Scientist: The target is an HTH LytTR-type domain-containing protein from an unclassified Flavihumibacter: MDTALVLLCIQRRLHKINVQEILFLKASGRYCTLHTDSKKIKMLLNLGKLSQQLPARHFSRVHRGYLVAWEKIKQITSKWILIGNEKIPLTRGGRKILFQLLSC

The starting nanobody, numbered sequentially: QVQLVESGGGLVQAGGSLRLSCVVSGSIFRPYTMGWYRQAPGKQRELVAAIQDGGATSYVDSVKGRFTISKDNAKKTVYLQMNSLKPEDTADYFCNLDFDDDDDTEVWGQGTQVTVSS

Modelled complex:
Amino acid sequence: MDTALVLLCIQRRLHKINVQEILFLKASGRYCTLHTDSKKIKMLLNLGKLSQQLPARHFSRVHRGYLVAWEKIKQITSKWILIGNEKIPLTRGGRKILFQLLSC
Amino acid sequence: QVQLVESGGGLVQAGGSLRLSCVVSGSIFRPYTMGWYRQAPGKQRELVAAIQDGGATSYVDSVKGRFTISKDNAKKTVYLQMNSLKPEDTADYFCNLDFDDDDDTEVWGQGTQVTVSS
């Protein structure tokens, strides 16, 4: 059972976010947007630092600008993944990490 | 310029263990994914295990539970701990690096031979 909550400091306020609700994080300039089933949270923090605060067993970087919850992927091809309502590009590095999903 | 140098291969009896090392030289300012590949004589090179700079890992089914990929950022080194070795693990083992921002650039090491005798 994984009920881990992540405390994120966003604009000097603490947010408790259930890891199981997170779909993906998207880099956008200096900001990173955390996408859940119900909302988006914009944070002044880069994706690399955020990936270090999230449990690595649940999240994989599939492109330099996207960190995804692999248990939330709806569809995967060699070129992209579908998660929530987004098609996200999948790089060679991402394919190495997610290759078992590709072989099913 | 990034270069990869493997070490730690050798001859070992079935059931034994080896630890492979891949030392990364040069500066990396881009997100990347590293992997270990192996190639047995007459076979295609295959992915064995991979690790991202953020720590996510993957393994091919035939090595799950026996092999562990890890990294030491201070030493710029990626390891492959290989336990419960079988003769079918005999191969040249290669370290590889992909940058996560393009598919046109990858870096390979020269390889290190692992031989598992029965």

Colleague: All structures and binding outcomes here are predicted from modelled complexes, not measured.

Scientist: How would you categorise the binder edit N96Q?

Colleague: Affinity-reducing, by prediction. Asn96 in CDR3 hydrogen-bonds to the target's Lys96. Glutamine offers the same amide one carbon further out, yet yields no reliable pose, so reach may matter here.

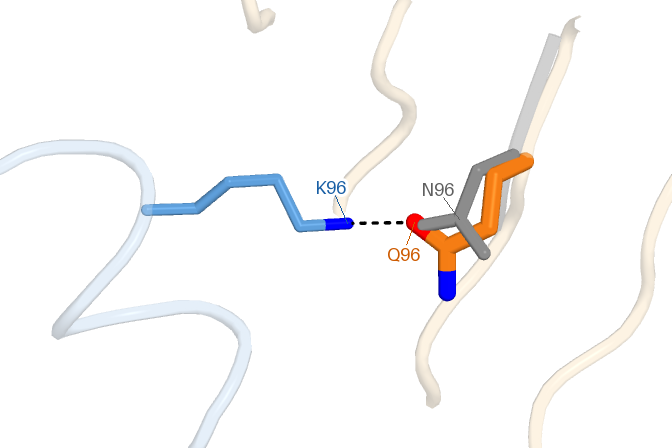
N96Q beside target Lys96, with the old side chain gray, the new one orange and target residues blue. The close-ups each come from a single predicted structure, whose polar contacts are dashed; the text counts only contacts that most of the models share.

Scientist: What affinity change is expected for G54T?

Colleague: An increase, so it joins the baseline. Gly54 in CDR2 grazes the target's Ser51 and Ala56, while threonine grazes its Arg61. Such faint contacts don't explain the gain.

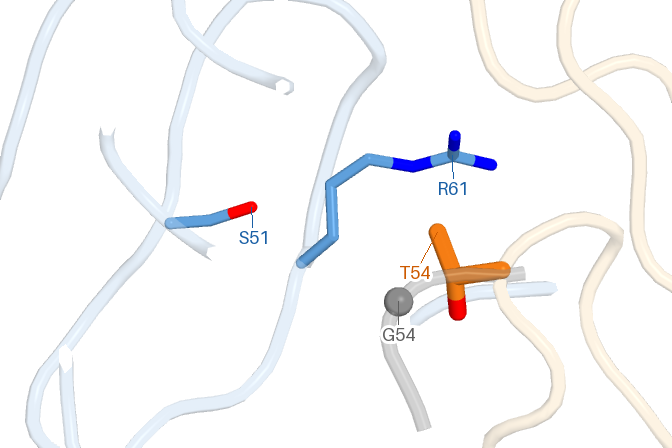
G54T with target Ser51 and Arg61.

Scientist: Would D98G hurt binding?

Colleague: Yes, it's predicted to hurt badly. Asp98 in CDR3 forms salt bridges with the target's Arg92 and Lys96. Glycine leaves no convincing pose, probably because it removes a charge serving both and loosens the loop.

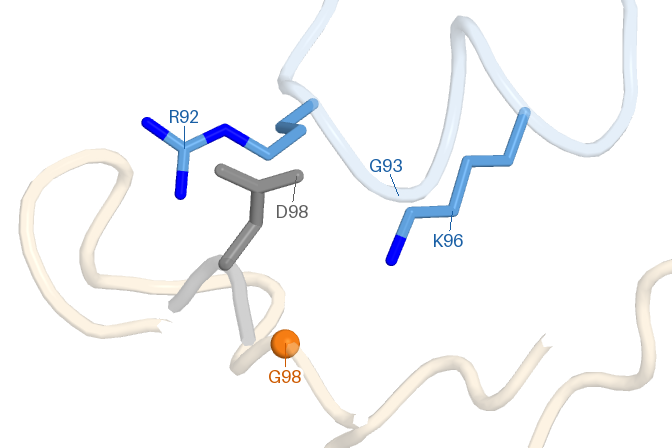
D98G with target Arg92, Gly93 and Lys96.

Scientist: Where does D53W fall?

Colleague: Strongly affinity-reducing in the prediction. Asp53 in CDR2 makes a salt bridge with target Arg61. Tryptophan gives no dependable pose; the lost charge, the added bulk or both may be responsible.

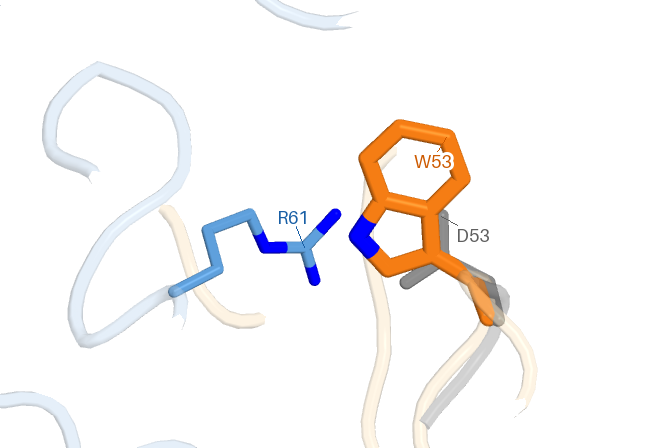
D53W laid onto the earlier design's pose, with target Arg61.

Scientist: What's the expected change for F99Y/D100L, in CDR3?

Colleague: An increase, and both edits carry forward. Binder position 99 makes no lasting target contact either way. Leu100 gives up aspartate's salt bridge to target Arg61 but packs against Arg61, His63 and Gly93, keeping the backbone hydrogen bond to Arg64. The binder's Thr33 and Asp103 also gain contacts. Nonpolar packing plausibly suits this spot, though neither edit is tested alone.

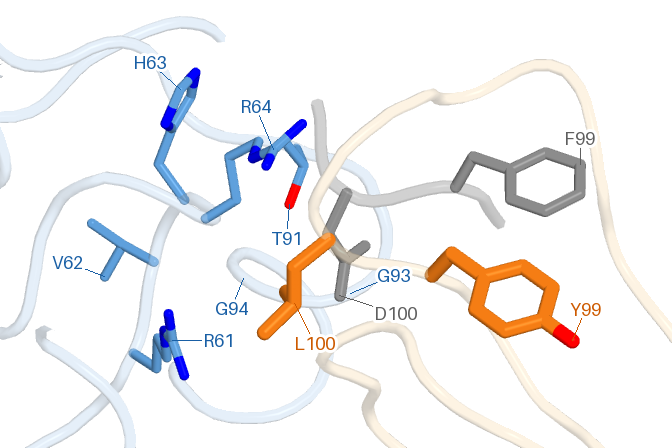
F99Y/D100L with target Arg61, His63, Arg64 and Gly93.

Scientist: Would Q52D weaken binding?

Colleague: Yes, it's predicted to. Gln52 in CDR2 hydrogen-bonds to the backbone of target Arg61 and packs against Arg61 and Ile97. The shorter aspartate keeps the bond and Ile97 but loses the Arg61 packing. The binder's Leu100 also swaps its backbone bond from target Arg64 to Thr91, and Asp103 loses its salt bridge to target Arg95.

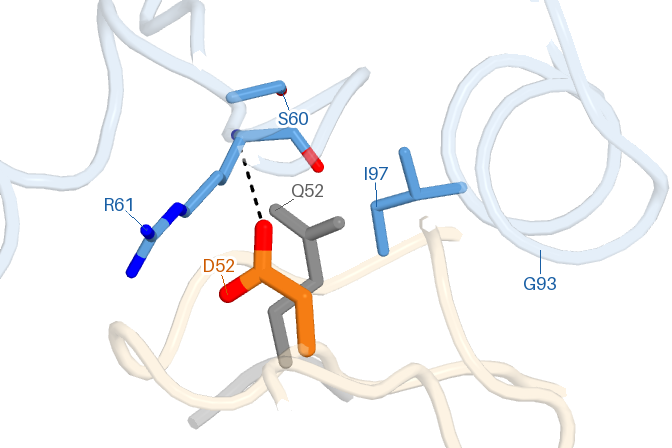
Q52D with target Arg61 and Ile97.

Scientist: How would you classify P31V/Q52D?

Colleague: Predicted affinity-reducing. Val31 in CDR1 rests against the target's Arg61 and Arg64, as proline does. Asp52 again loses its Arg61 packing, and since Q52D alone also falls short, it is the likelier cause.

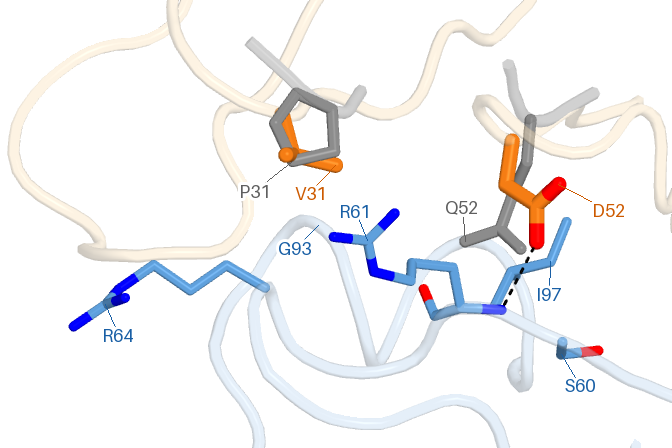
P31V/Q52D with target Arg61, Arg64 and Ile97.

Scientist: What should Q52L/Y59L do to affinity?

Colleague: A large decrease is expected, with no reliable pose. Leucine's side chain cannot make Gln52's hydrogen bond to target Arg61. Tyr59, also in CDR2, bonds to target Gln100 through its backbone, which leucine could in principle retain. That points toward position 52 without isolating it.

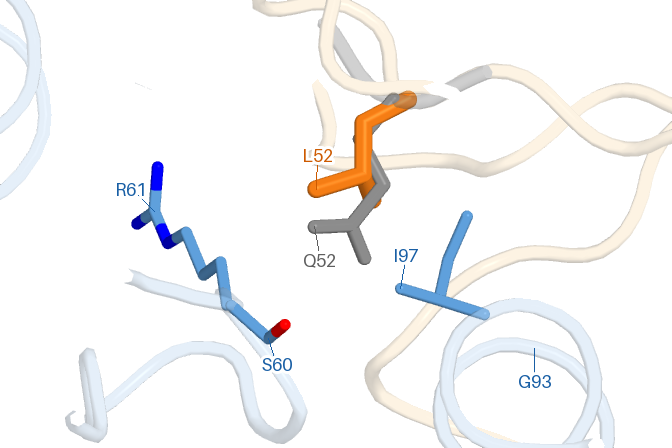
The Q52L edit with target Arg61 and Ile97.

Scientist: Would D101W/D103E hurt?

Colleague: Yes, severely, in the model. In CDR3, Asp101 touches only target Arg64, whereas tryptophan spreads across Arg61 through Arg64 and Gly93. But Glu103 loses all of Asp103's steady contacts with the target's Thr91, Arg92 and Arg95, and the pose shifts. Keeping the charge and enlarging one contact evidently don't guarantee a fit.

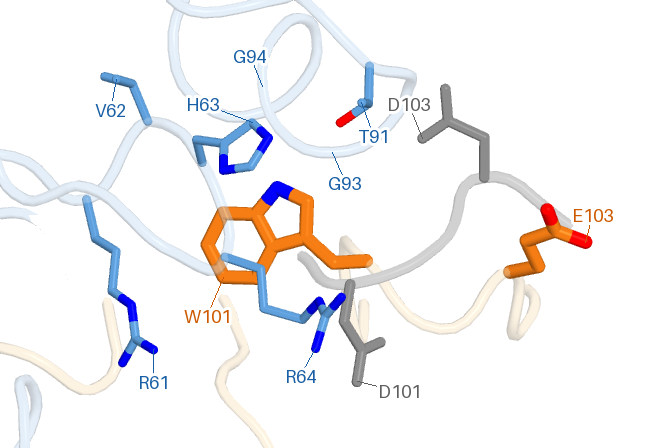
D101W/D103E with target Arg61 through Arg64, Thr91 and Gly93.

Scientist: Which category does P31E/N96E belong in?

Colleague: Affinity-reducing, as modelled. Glu31 still packs against the target's Arg61 and Arg64, and Glu96 turns the hydrogen bond with target Lys96 into a salt bridge. Yet the binder's Leu47 loses target Phe99, and Asp101 loses Arg64. As with glutamine, the extra length at 96 may fit poorly, though Glu31 could contribute.

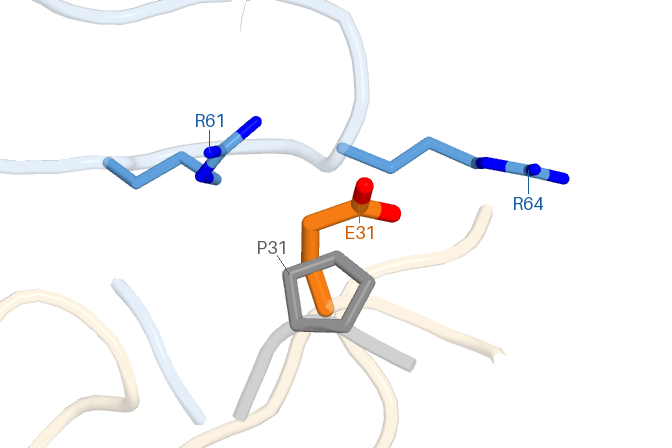
The P31E edit with target Arg61 and Arg64.

Scientist: What change is expected from D101Q/D104Y?

Colleague: A decrease. Gln101 keeps the packing against target Arg64. Where Asp104 brushes target Arg92, Tyr104 bonds to it through its backbone, but the binder's Asp103 loses a bond there, and Thr33 and Ala50 stop packing against target Lys96. Removing two acids near a basic surface may also cost something.

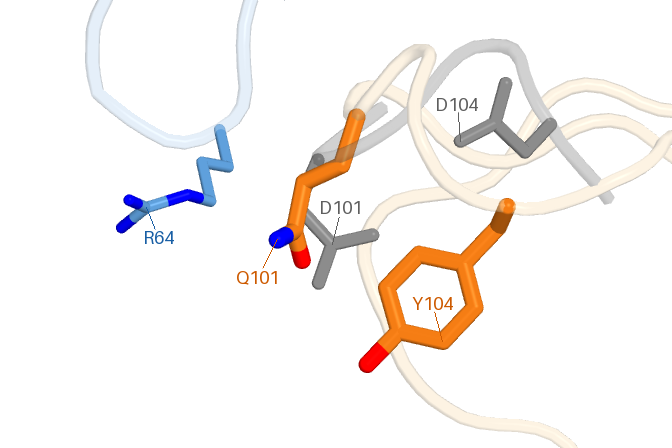
D101Q/D104Y with target Arg64.

Scientist: Would N96R/L100I harm binding?

Colleague: Yes, it's predicted to do great harm, and no credible pose emerges. Arginine puts a long, positive side chain where Asn96 bonds to the target's positive Lys96. Isoleucine branches nearer the backbone than Leu100 and may fit differently against target Arg61 and His63. Either could be responsible.

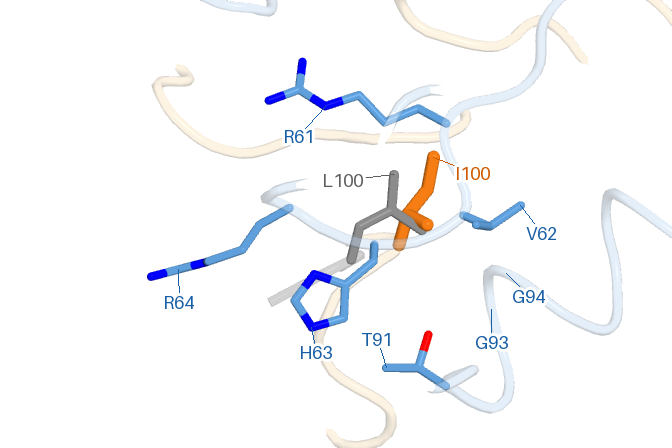
The L100I edit with target Arg61, His63, Arg64 and Gly93.

Scientist: How would you categorise Q52V/E106W?

Colleague: Predicted to be strongly affinity-reducing, without a trustworthy pose. Valine cannot supply Gln52's hydrogen bond to target Arg61, and tryptophan cannot replace the salt bridge from CDR3's Glu106 to target Arg92. Their separate costs are unknown.

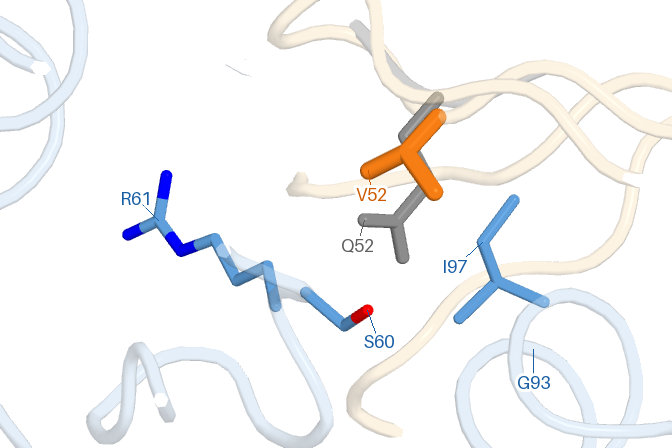
The Q52V edit laid onto the earlier design's pose, with target Arg61 and Ile97.

Scientist: What's the expected change for P31V alone?

Colleague: None to speak of, so the baseline keeps proline. Valine holds on to target Arg61 but not Arg64. The binder's Asp103 loses some contacts with target Arg92 and Arg95, while Ser58 and Asp102 gain bonds to target Lys96 and His63. These may roughly cancel.

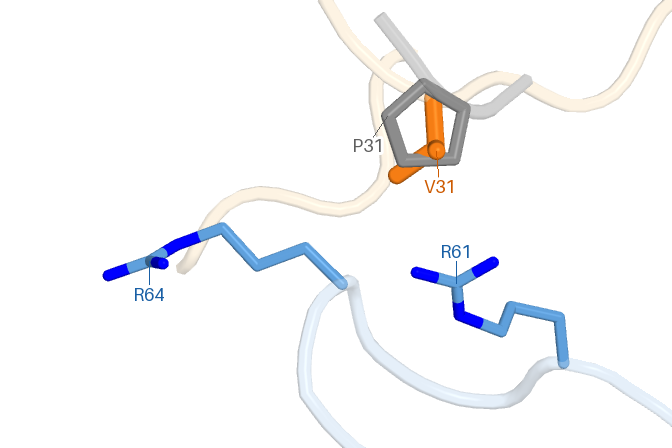
P31V with target Arg61 and Arg64.

Scientist: Would Q52T/D103Y hurt?

Colleague: Yes, a large loss is predicted, with no settled pose. Threonine is polar but may not reach the target Arg61 backbone as Gln52 does. Tyrosine removes Asp103's charge and adds bulk beside the target's Thr91, Arg92 and Arg95. The two effects can't be separated.

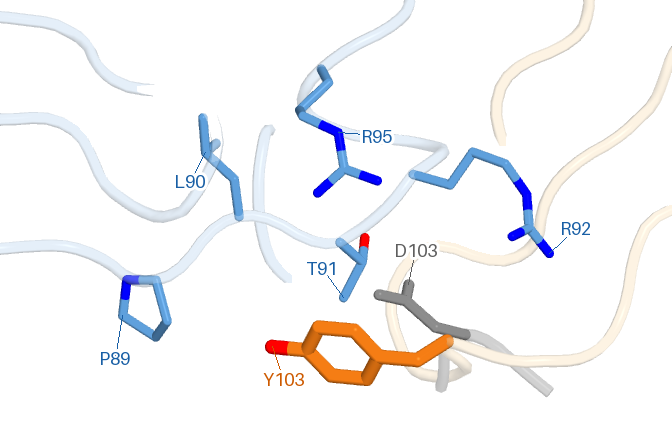
The D103Y edit with target Thr91, Arg92 and Arg95.

Scientist: And how would you classify Q52D/A56G?

Colleague: Affinity-enhancing by prediction, so both edits enter the baseline. Asp52 keeps the bond to target Arg61's backbone and now packs against both Arg61 and Ile97. The binder's Ala56 in CDR2 rests on target Ile97; glycine only skims it, while the binder's Thr33 and Ala50 gain contact with it and Thr54 meets target Ser51.

Since Q52D alone does worse on the same baseline, Gly56 makes the difference, perhaps by letting the loop settle around the shorter aspartate. Whether it helps without Asp52 is untested.

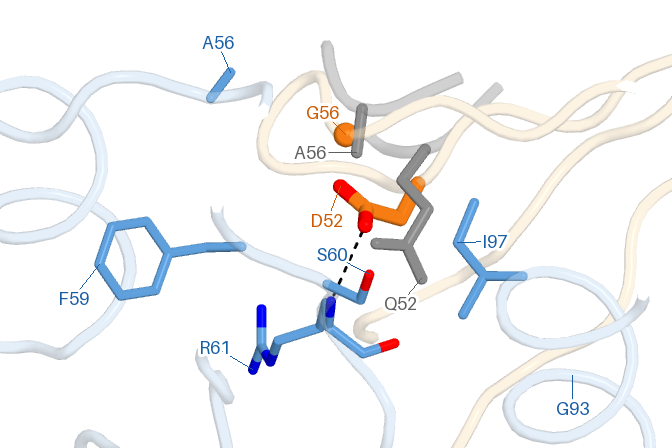
Q52D/A56G with target Ala56, Phe59, Arg61 and Ile97.

Scientist: Which design comes out best overall?

Colleague: The one carrying Q52D/G54T/A56G/F99Y/D100L. It is predicted to bind far better than the start, with moderate confidence in its interface.

Its sequence is: QVQLVESGGGLVQAGGSLRLSCVVSGSIFRPYTMGWYRQAPGKQRELVAAIDDTGGTSYVDSVKGRFTISKDNAKKTVYLQMNSLKPEDTADYFCNLDYLDDDDTEVWGQGTQVTVSS

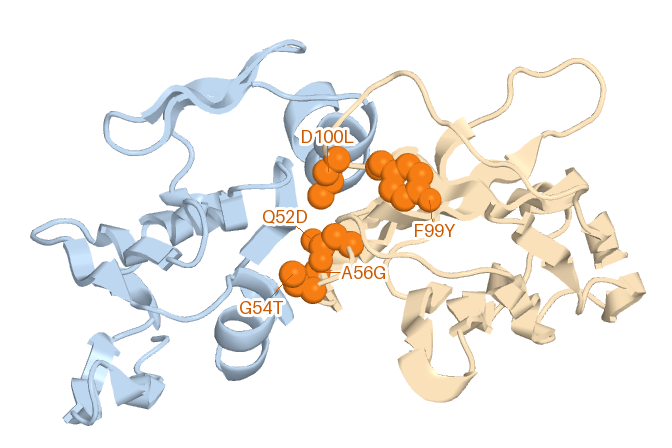
The final complex, with the target pale blue, the binder pale orange and side chains that differ from the start as orange spheres.

Scientist: So what does this target want from a binder?

Colleague: The predictions favor acids facing its basic residues: binder Asp53 at target Arg61, and Asp98 at target Arg92 and Lys96. Those have the clearest support. Asp103 and Glu106, both near target Arg92, also look worth keeping, though they change only in paired edits. Binder position 96 seems to need a short polar side chain, with asparagine outdoing every longer replacement tried.

At binder position 52, the predictions favor a hydrogen bond to the target Arg61 backbone, from glutamine or, better, from aspartate paired with Gly56. They also favor Thr54, and Leu100, introduced with Tyr99, against target Arg61, His63 and Gly93. Position 31 tolerates valine.

Avoid stripping those acids or swapping them for bulky aromatics, lengthening position 96, or putting leucine, valine or threonine at 52, though that last warning rests on paired edits. An extra salt bridge or a broader contact does not by itself improve predicted binding.